Substitutions in a minibinder against a fungal endoribonuclease L-PSP family protein

A proline, set between leucine and glycine in a loop, marked the site on this target, an endoribonuclease L-PSP family protein from Dikarya. Further loops and helical residues, several of them aromatic, completed the surface offered to a 92-residue minibinder.

Target sequence: MSHLQYFNYKGFGEHQRDNYWYSQAVRVGDRIECAGQGGWDPSNGKIPADLTEEIDQAFANVELALKTAGGKGWSQVFRNTIYLVDINEEAMQAIVRNFKKWLPDHQPINTLLGVKQLGLPGMRVEIEVVAHVPESA

Starting binder sequence: GNAADIDPDSPFFEFDYYMQINIYLYAKTPGAAKELLKVLQAMLKALEKKGDPEYKDQIKIVKELIAKVEKAKDPPDDKDDDEIIALIRKMN

Modelled complex:
């Protein structure tokens, strides 16, 4: 048994744990680290056809993963990495809008990368985060 | 698992088919197009077996995907990939 706690939100998270053998988040001391989150609907794994909706859902899924792991969500994120199949104006506008929505009080460090493909056919965004959770949290 | 192992009653059955599609779409080995065709044919059978009108558009798109893959190179080239991915995005 691992000395670390792993967390899997209902639906997609549990499905991935049981069928694809990985978890959505792990708590390591005063940090929560999340597996990359795409724009899937947590209840069925479907990815929206609309790019902006896919990006919005990916940000929401990060919030879900963090809260499932006992954090407060995006407010505790200090690092994010975003993978885009196509870096374009529509994607960047949706990302900045979501940063302002989810991060009203701080601006975490960021890396943004263009990639040829992601884990699902047609998947266009994936977001990794690390959050700091105060010692007693 | 392969396409035969996917539980058609799972709310994730489409996701599991998409995962298998991804494996063969990007494998870039001889026979990848044949394996992709098998996955799409299994997906079509699963959707048709449900008999639910809500899958009508998905069934149409999967039939279009099957036709595309039948005409594609083996392994599919970048143009084949772009066309296939565009159709997959319409299913969601």
């Amino acid at each position: 048994m691992s000395h670390l706690q792993y967390f899997n939100y209902k639906g997609f998270g549990e499905h991935q744990r049981d069928n694809y053998w990985y978890s959505q988040a792990v708590r390591v001391g005063d940090r929560i680290e999340c597996a990359g989150q795409g724009g899937w609907d947590p209840s069925n794994g479907k990815i929206p056809a609309d790019l902006t909706e896919e990006i919005d859902q990916a940000f929401a899924n990060v919030e879900l993963a963090l809260k499932t792991a006992g954090g407060k969500g995006w407010s505790q994120v200090f690092r994010n990495t975003i993978y885009l199949v196509d870096i374009n104006e529509e994607a960047m506008q949706a990302i900045v809008r979501n940063f302002k929505k989810w991060l009203p009080d701080h601006q975490p460090i960021n890396t943004l990368l263009g990639v040829k493909q992601l884990g699902l056919p047609g998947m266009r965004v994936e977001i990794e985060v690390v959050a700091h959770v105060p010692e007693s949290a | 698992g392969n396409a035969a192992d996917i539980d058609p009653d799972s709310p994730f059955f489409e996701f599991d088919y998409y995962m298998q599609i991804n494996i063969y779409l990007y494998a870039k080995t001889p026979g990848a197009a044949k394996e992709l065709l098998k996955v799409l044919q299994a997906m079509l059978k699963a959707l048709e077996k449900k008999g639910d009108p809500e899958y009508k558009d998905q069934i149409k798109i999967v039939k279009e995907l099957i036709a595309k893959v039948e005409k594609a190179k083996d392994p599919p080239d970048d143009k084949d990939d772009d066309e296939i991915i565009a159709l997959i995005r319409k299913m969601n």

The binder's first helix ran from target H15 and Y20 to that proline, P121, which its fourth helix also reached. All structures and outcomes here were computed predictions, not measurements. Each variant was built on and compared with the template, the best design up to that point. Substituted positions always belong to the binder.

Variant 1. P to L at position 11 accompanied D to Y at position 78. The loop proline had grazed target S43 and N44, and the fourth-helix aspartate target K116. The variant ranked far worse, and no reliable complex emerged. Such marginal contacts did not explain the result, though the proline may have shaped its loop.

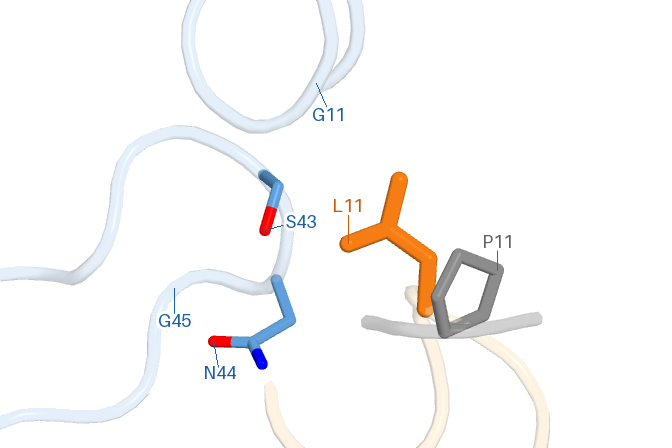
P to L at position 11 near target S43 and N44, with the old side chain gray, the new one orange and target residues blue. These views use one predicted model apiece and draw its polar contacts as dashes; a bond that most other predictions lack is treated as absent in the text.

Variant 2. The substitutions were F to Y at position 15 and I to V at position 85. On the first helix, F15 had rested against target F12, Q16, Y20, G45 and L120; on the fourth, I85 had brushed target G122. This pair outperformed the starting design in silico and became the template. Y15 kept the ring's contacts and added a hydrogen bond to target Q16, while V85 remained peripheral. Binder N22 gained a bond to the target L118 backbone, and binder L25 met target P121. The hydroxyl plausibly suited this partly polar surface, although it was not tested alone.

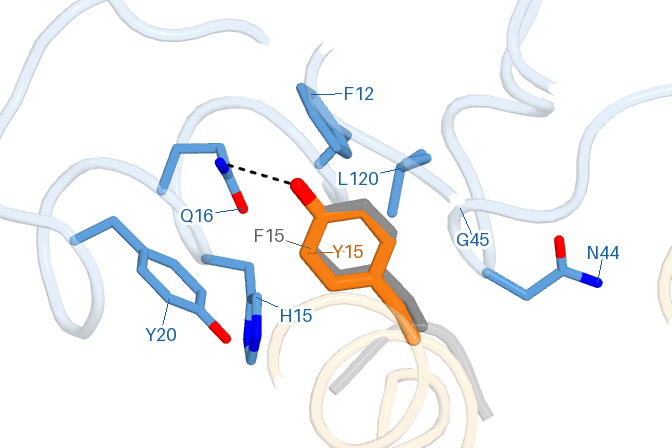
F to Y at position 15 among target F12, Q16, Y20 and L120.

Variant 3. F to W at position 12 came with Y to I at position 18. Loop residue F12 had nestled among target G11, F12, H15 and S43 through G45, and first-helix Y18 had leaned on target P121. The result ranked worse. W12 retained the same partners and I18 added target L120, so no lost contact explained it; the larger indole may have fitted less comfortably.

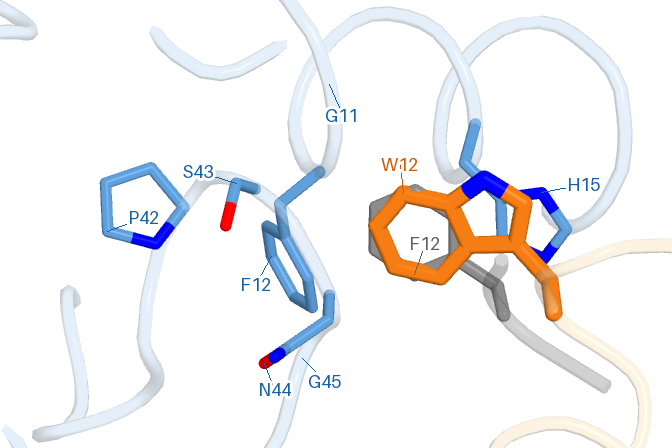
F to W at position 12 beside target F12, H15 and N44.

Variant 4. Y to Q at position 17, in the first helix, was paired with K to E at position 28, in a loop. Neither original residue had held a steady target contact. The variant underperformed in silico. The replacements made none either, and although binder P11 now met target N44, the contacts left the decline unexplained.

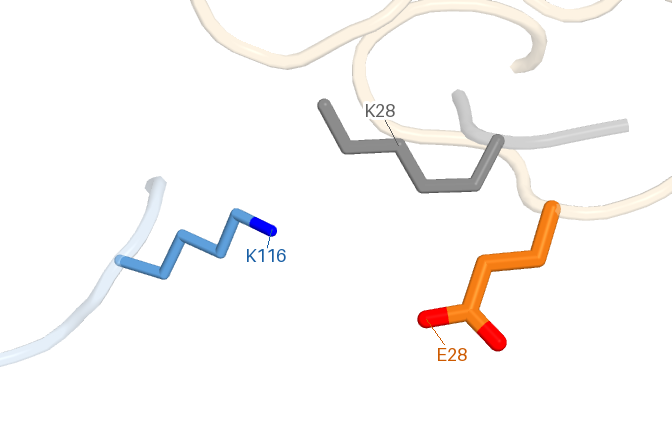
K to E at position 28, shown with target K116.

Variant 5. This variant combined S to K at position 10, F to E at position 12 and Y to F at position 15. Loop residue S10 had skimmed target H15, while both rings had adjoined target F12 and G45. It ranked far worse, without a dependable pose. Since F15 had been tolerated in the starting design, a charge replacing the ring at position 12 was a likelier cause, though K10 could have contributed.

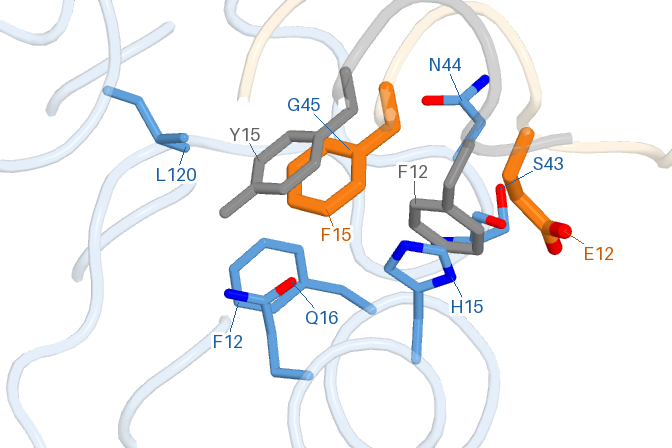
Y to F at position 15 and F to E at position 12 near target F12, H15 and Q16.

Variant 6. Y to F at position 15 recurred, with M to D at position 19 and P to I at position 76. Y15 had bonded to target Q16, first-helix M19 had touched target Y20 and L120, and loop residue P76 had no steady partner. The variant underperformed heavily in silico. The Q16 bond vanished, D19 lost target L120, and binder N22, L25 and R89 each lost a contact along that target loop. A short carboxylate probably made a poor neighbor for the leucine.

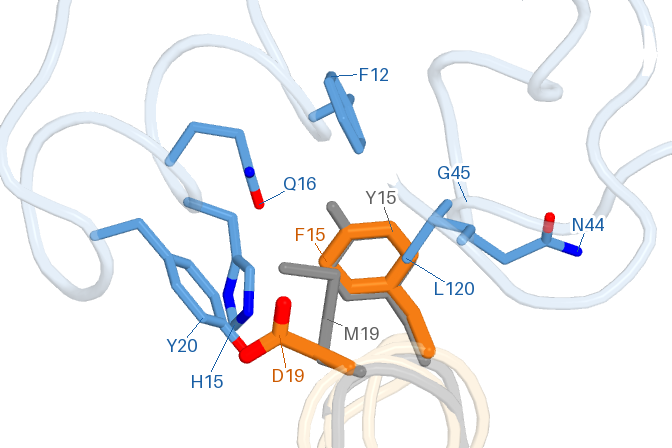
Y to F at position 15 and M to D at position 19 near target Q16, Y20 and L120.

Variant 7. The substitutions were Y to I at position 18, N to D at position 22 and Y to T at position 26. Y18 had touched target P121, first-helix N22 had hydrogen-bonded to the target L118 and G119 backbone, and loop residue Y26 had lain against target K116 and Q117. The ranking was essentially unchanged, and the template stayed. D22 lost those bonds but kept target P121, T26 only grazed target Q117, and I18 added target L120. Either the lost contacts mattered little or the isoleucine compensated.

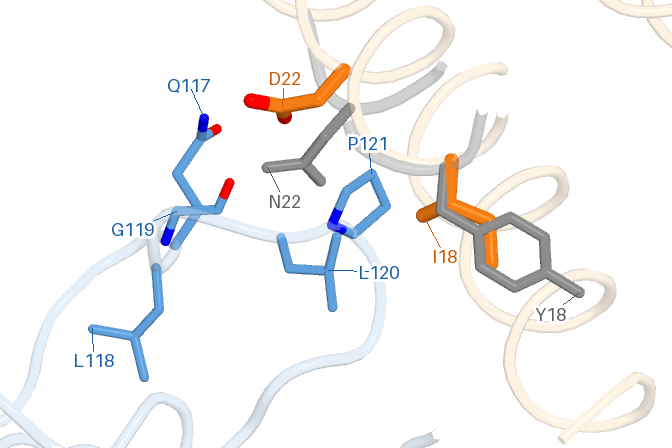
N to D at position 22 and Y to I at position 18 along target Q117 through P121.

Variant 8. F to M at position 12 joined E to R at position 14. F12 had sat between target H15 and the S43 loop, and first-helix E14 had formed a salt bridge with target K46. The pair ranked far worse and yielded no trustworthy pose. Methionine lacked the flat ring, and arginine would bring like charge toward the lysine; either could have been responsible.

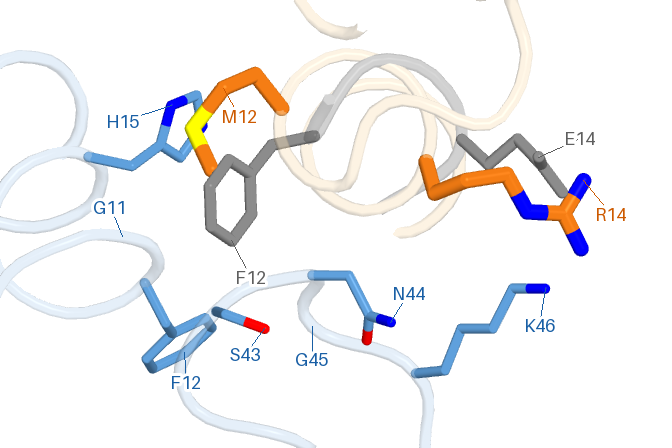
F to M at position 12 and E to R at position 14 near target F12, H15 and K46.

Variant 9. E to D at position 14, Y to E at position 15 and R to A at position 89 came together. E14 had paired with target K46, Y15 had lain against target Y20 and L120, and fourth-helix R89 had bonded to the target G122 backbone beside target R124. A steep fall in rank followed, with no credible complex. Placing charge among the tyrosine's nonpolar neighbors seemed the most disruptive step, but was not isolated.

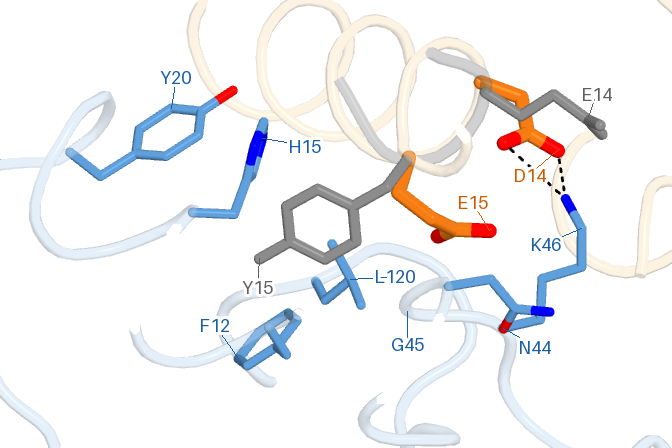
Y to E at position 15 and E to D at position 14 near target Y20, K46 and L120.

Variant 10. Y to F at position 18 accompanied I to V at position 84. Y18 had rested on target P121, whereas fourth-helix I84 had no steady target contact. The variant ranked better and became the template. F18 still met the proline, V84 remained uninvolved, and binder R89 lost its packing against target G122 and R124. A plain ring may have suited the nonpolar proline, but the contacts offered no clear explanation.

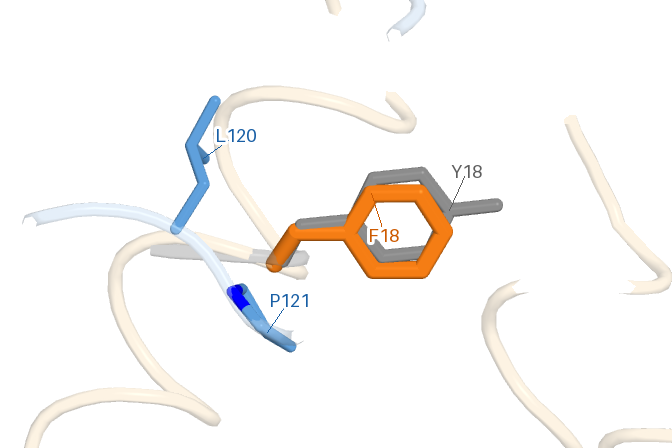
Y to F at position 18 beside target L120 and P121.

Variant 11. Here M to I at position 19 joined T to E at position 29 and R to F at position 89. M19 had touched target Y20 and L120, loop residue T29 had no steady partner, and R89 had bonded to the target G122 backbone near positively charged target R124. Outperforming the template in silico, this variant replaced it. I19 kept the same partners, E29 found none, and F89 settled against target P48, A49 and G122. Binder V85 reached target P121 and binder M91 formed a backbone bond to target K46, while binder Y26 and D78 lost target K116. Exchanging charge repulsion for nonpolar contact was a plausible part of the shared gain.

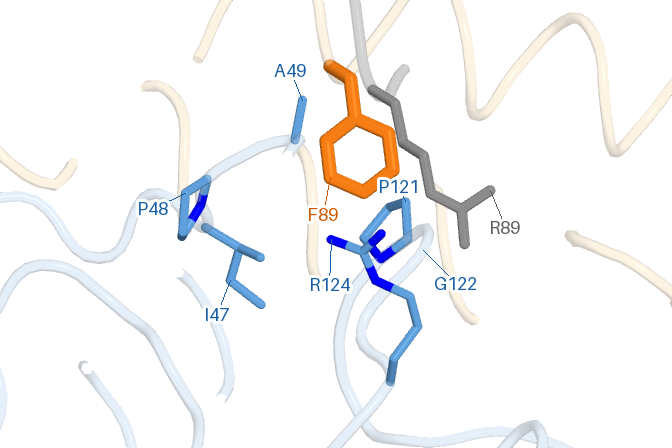
R to F at position 89 near target P48, A49, G122 and R124.

Variant 12. E to Y at position 14 was combined with K to E at position 28. E14 had formed its salt bridge with target K46, and K28 had lain near the like charge of target K116. The variant ranked level with the template, which was retained. Y14 lay against K46 without a salt bridge, and E28 only brushed K116. The bridge appeared dispensable, unless relief of repulsion offset its loss.

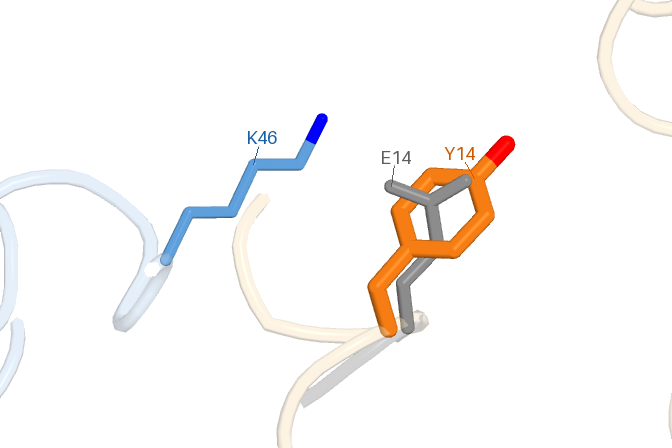
E to Y at position 14 beside target K46.

Variant 13. F to Q at position 12 came with F to Y at position 18. These rings had contacted the target F12 region and target P121, respectively. The variant ranked far worse. Q12 hydrogen-bonded to the target G11 and S43 backbone but lost target F12 and G45, while Y18 kept the proline. The new bonds apparently could not replace aromatic packing, although reversing part of variant 10 may also have cost something.

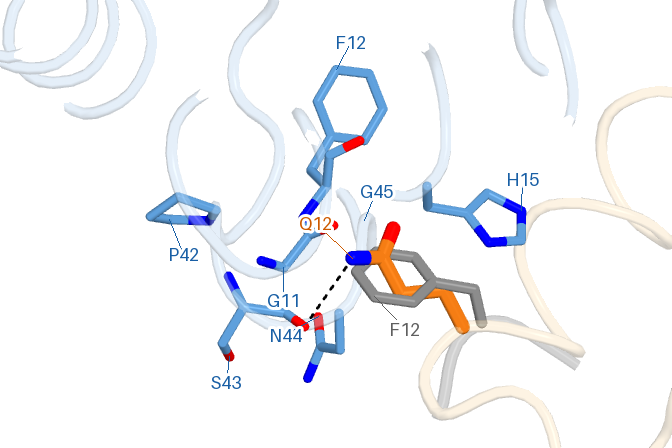
F to Q at position 12 among target G11, F12, H15 and S43.

Variant 14. S to R at position 10 was paired with Y to V at position 15. S10 had just reached target H15, whereas Y15 had spanned target F12, H15, Q16, Y20, G45 and L120. The pair underperformed severely in silico, leaving no reliable pose. Valine was probably too small to cover that surface, though the arginine's effect could not be separated.

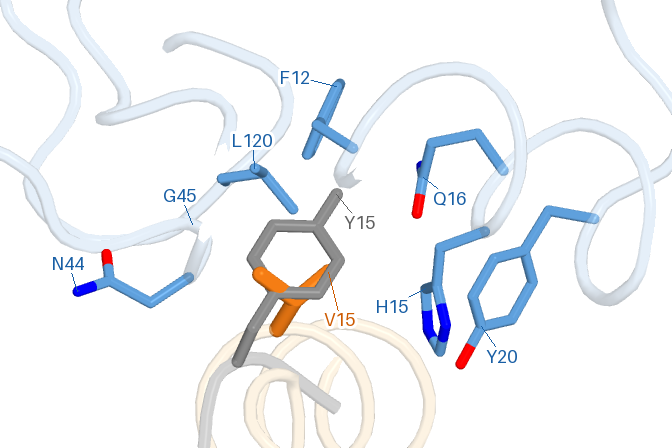
Y to V at position 15 among target F12, Q16, Y20 and L120.

Variant 15. The substitutions were P to G at position 11, L to G at position 25 and I to H at position 88. P11 had grazed target S43 and N44, while loop residue L25 and fourth-helix I88 had both touched target P121. This variant ranked far worse, and its placement was uncertain. The glycines may have loosened their loops, and the proline would have lost nonpolar cover.

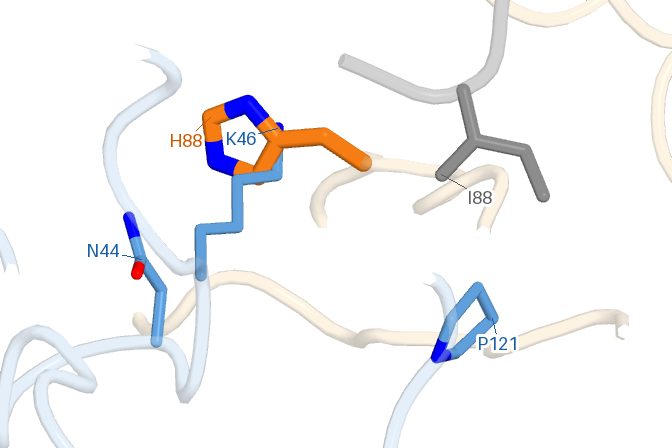
I to H at position 88 near target P121, with the variant laid onto the template's pose.

Variant 16. F to H at position 12, Y to W at position 15 and N to Y at position 22 were introduced together. Both rings had adjoined target F12 and H15, and N22 had bonded to target Q117, L118 and G119. The ranking dropped sharply, with no convincing complex. Larger side chains at positions 15 and 22 may have crowded the interface, and histidine offered a smaller, more polar ring.

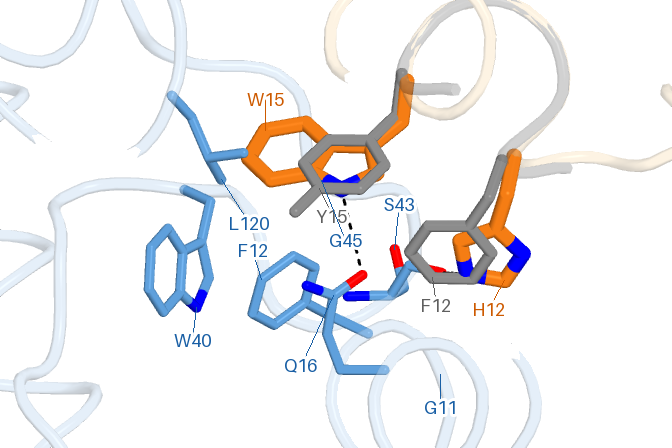
Y to W at position 15 and F to H at position 12 near target F12, Q16 and G45.

Variant 17. L to E at position 25 accompanied K to Y at position 28. L25 had touched target P121, and K28 had sat near target K116. The variant underperformed the template by a wide margin in silico. Neither replacement held a steady contact, and binder N22 lost its backbone bond to target Q117. Removing a nonpolar neighbor of the proline was a likely contributor.

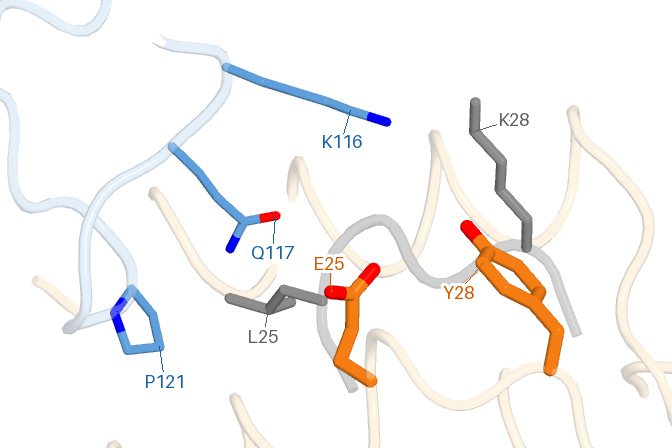
L to E at position 25 and K to Y at position 28 near target K116, Q117 and P121.

The best design was variant 11, which also carried the substitutions of variants 2 and 10. It ranked far better than the start, with a confidently predicted interface.

Final binder sequence: GNAADIDPDSPFFEYDYFIQINIYLYAKEPGAAKELLKVLQAMLKALEKKGDPEYKDQIKIVKELIAKVEKAKDPPDDKDDDEVVALIFKMN

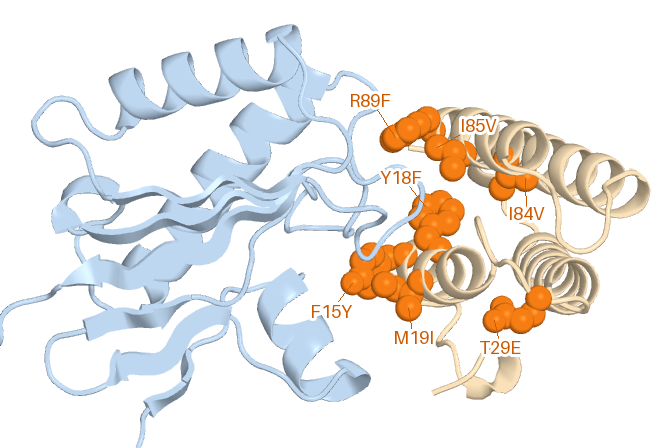
The final complex, with the target pale blue, the binder pale orange and side chains that differ from the start as orange spheres.

The predictions favored two aromatic anchors on the binder: phenylalanine at position 12, between target H15 and the S43 loop, and tyrosine at position 15, bonded to target Q16. They also favored nonpolar side chains at position 19 against target Y20 and L120, at positions 18, 25, 85 and 88 around target P121, and at position 89, where phenylalanine met target P48 and A49. Binder D16 supplied hydrogen bonds to target H15 and Y20 but was never varied, while the polar contacts of binder E14 and N22 appeared more negotiable.

Because substitutions always came in groups, these preferences remained inferences. The predictions argued against resizing or removing either anchor ring, placing acids at positions 12, 15, 19 or 25, and giving up the loop proline at position 11.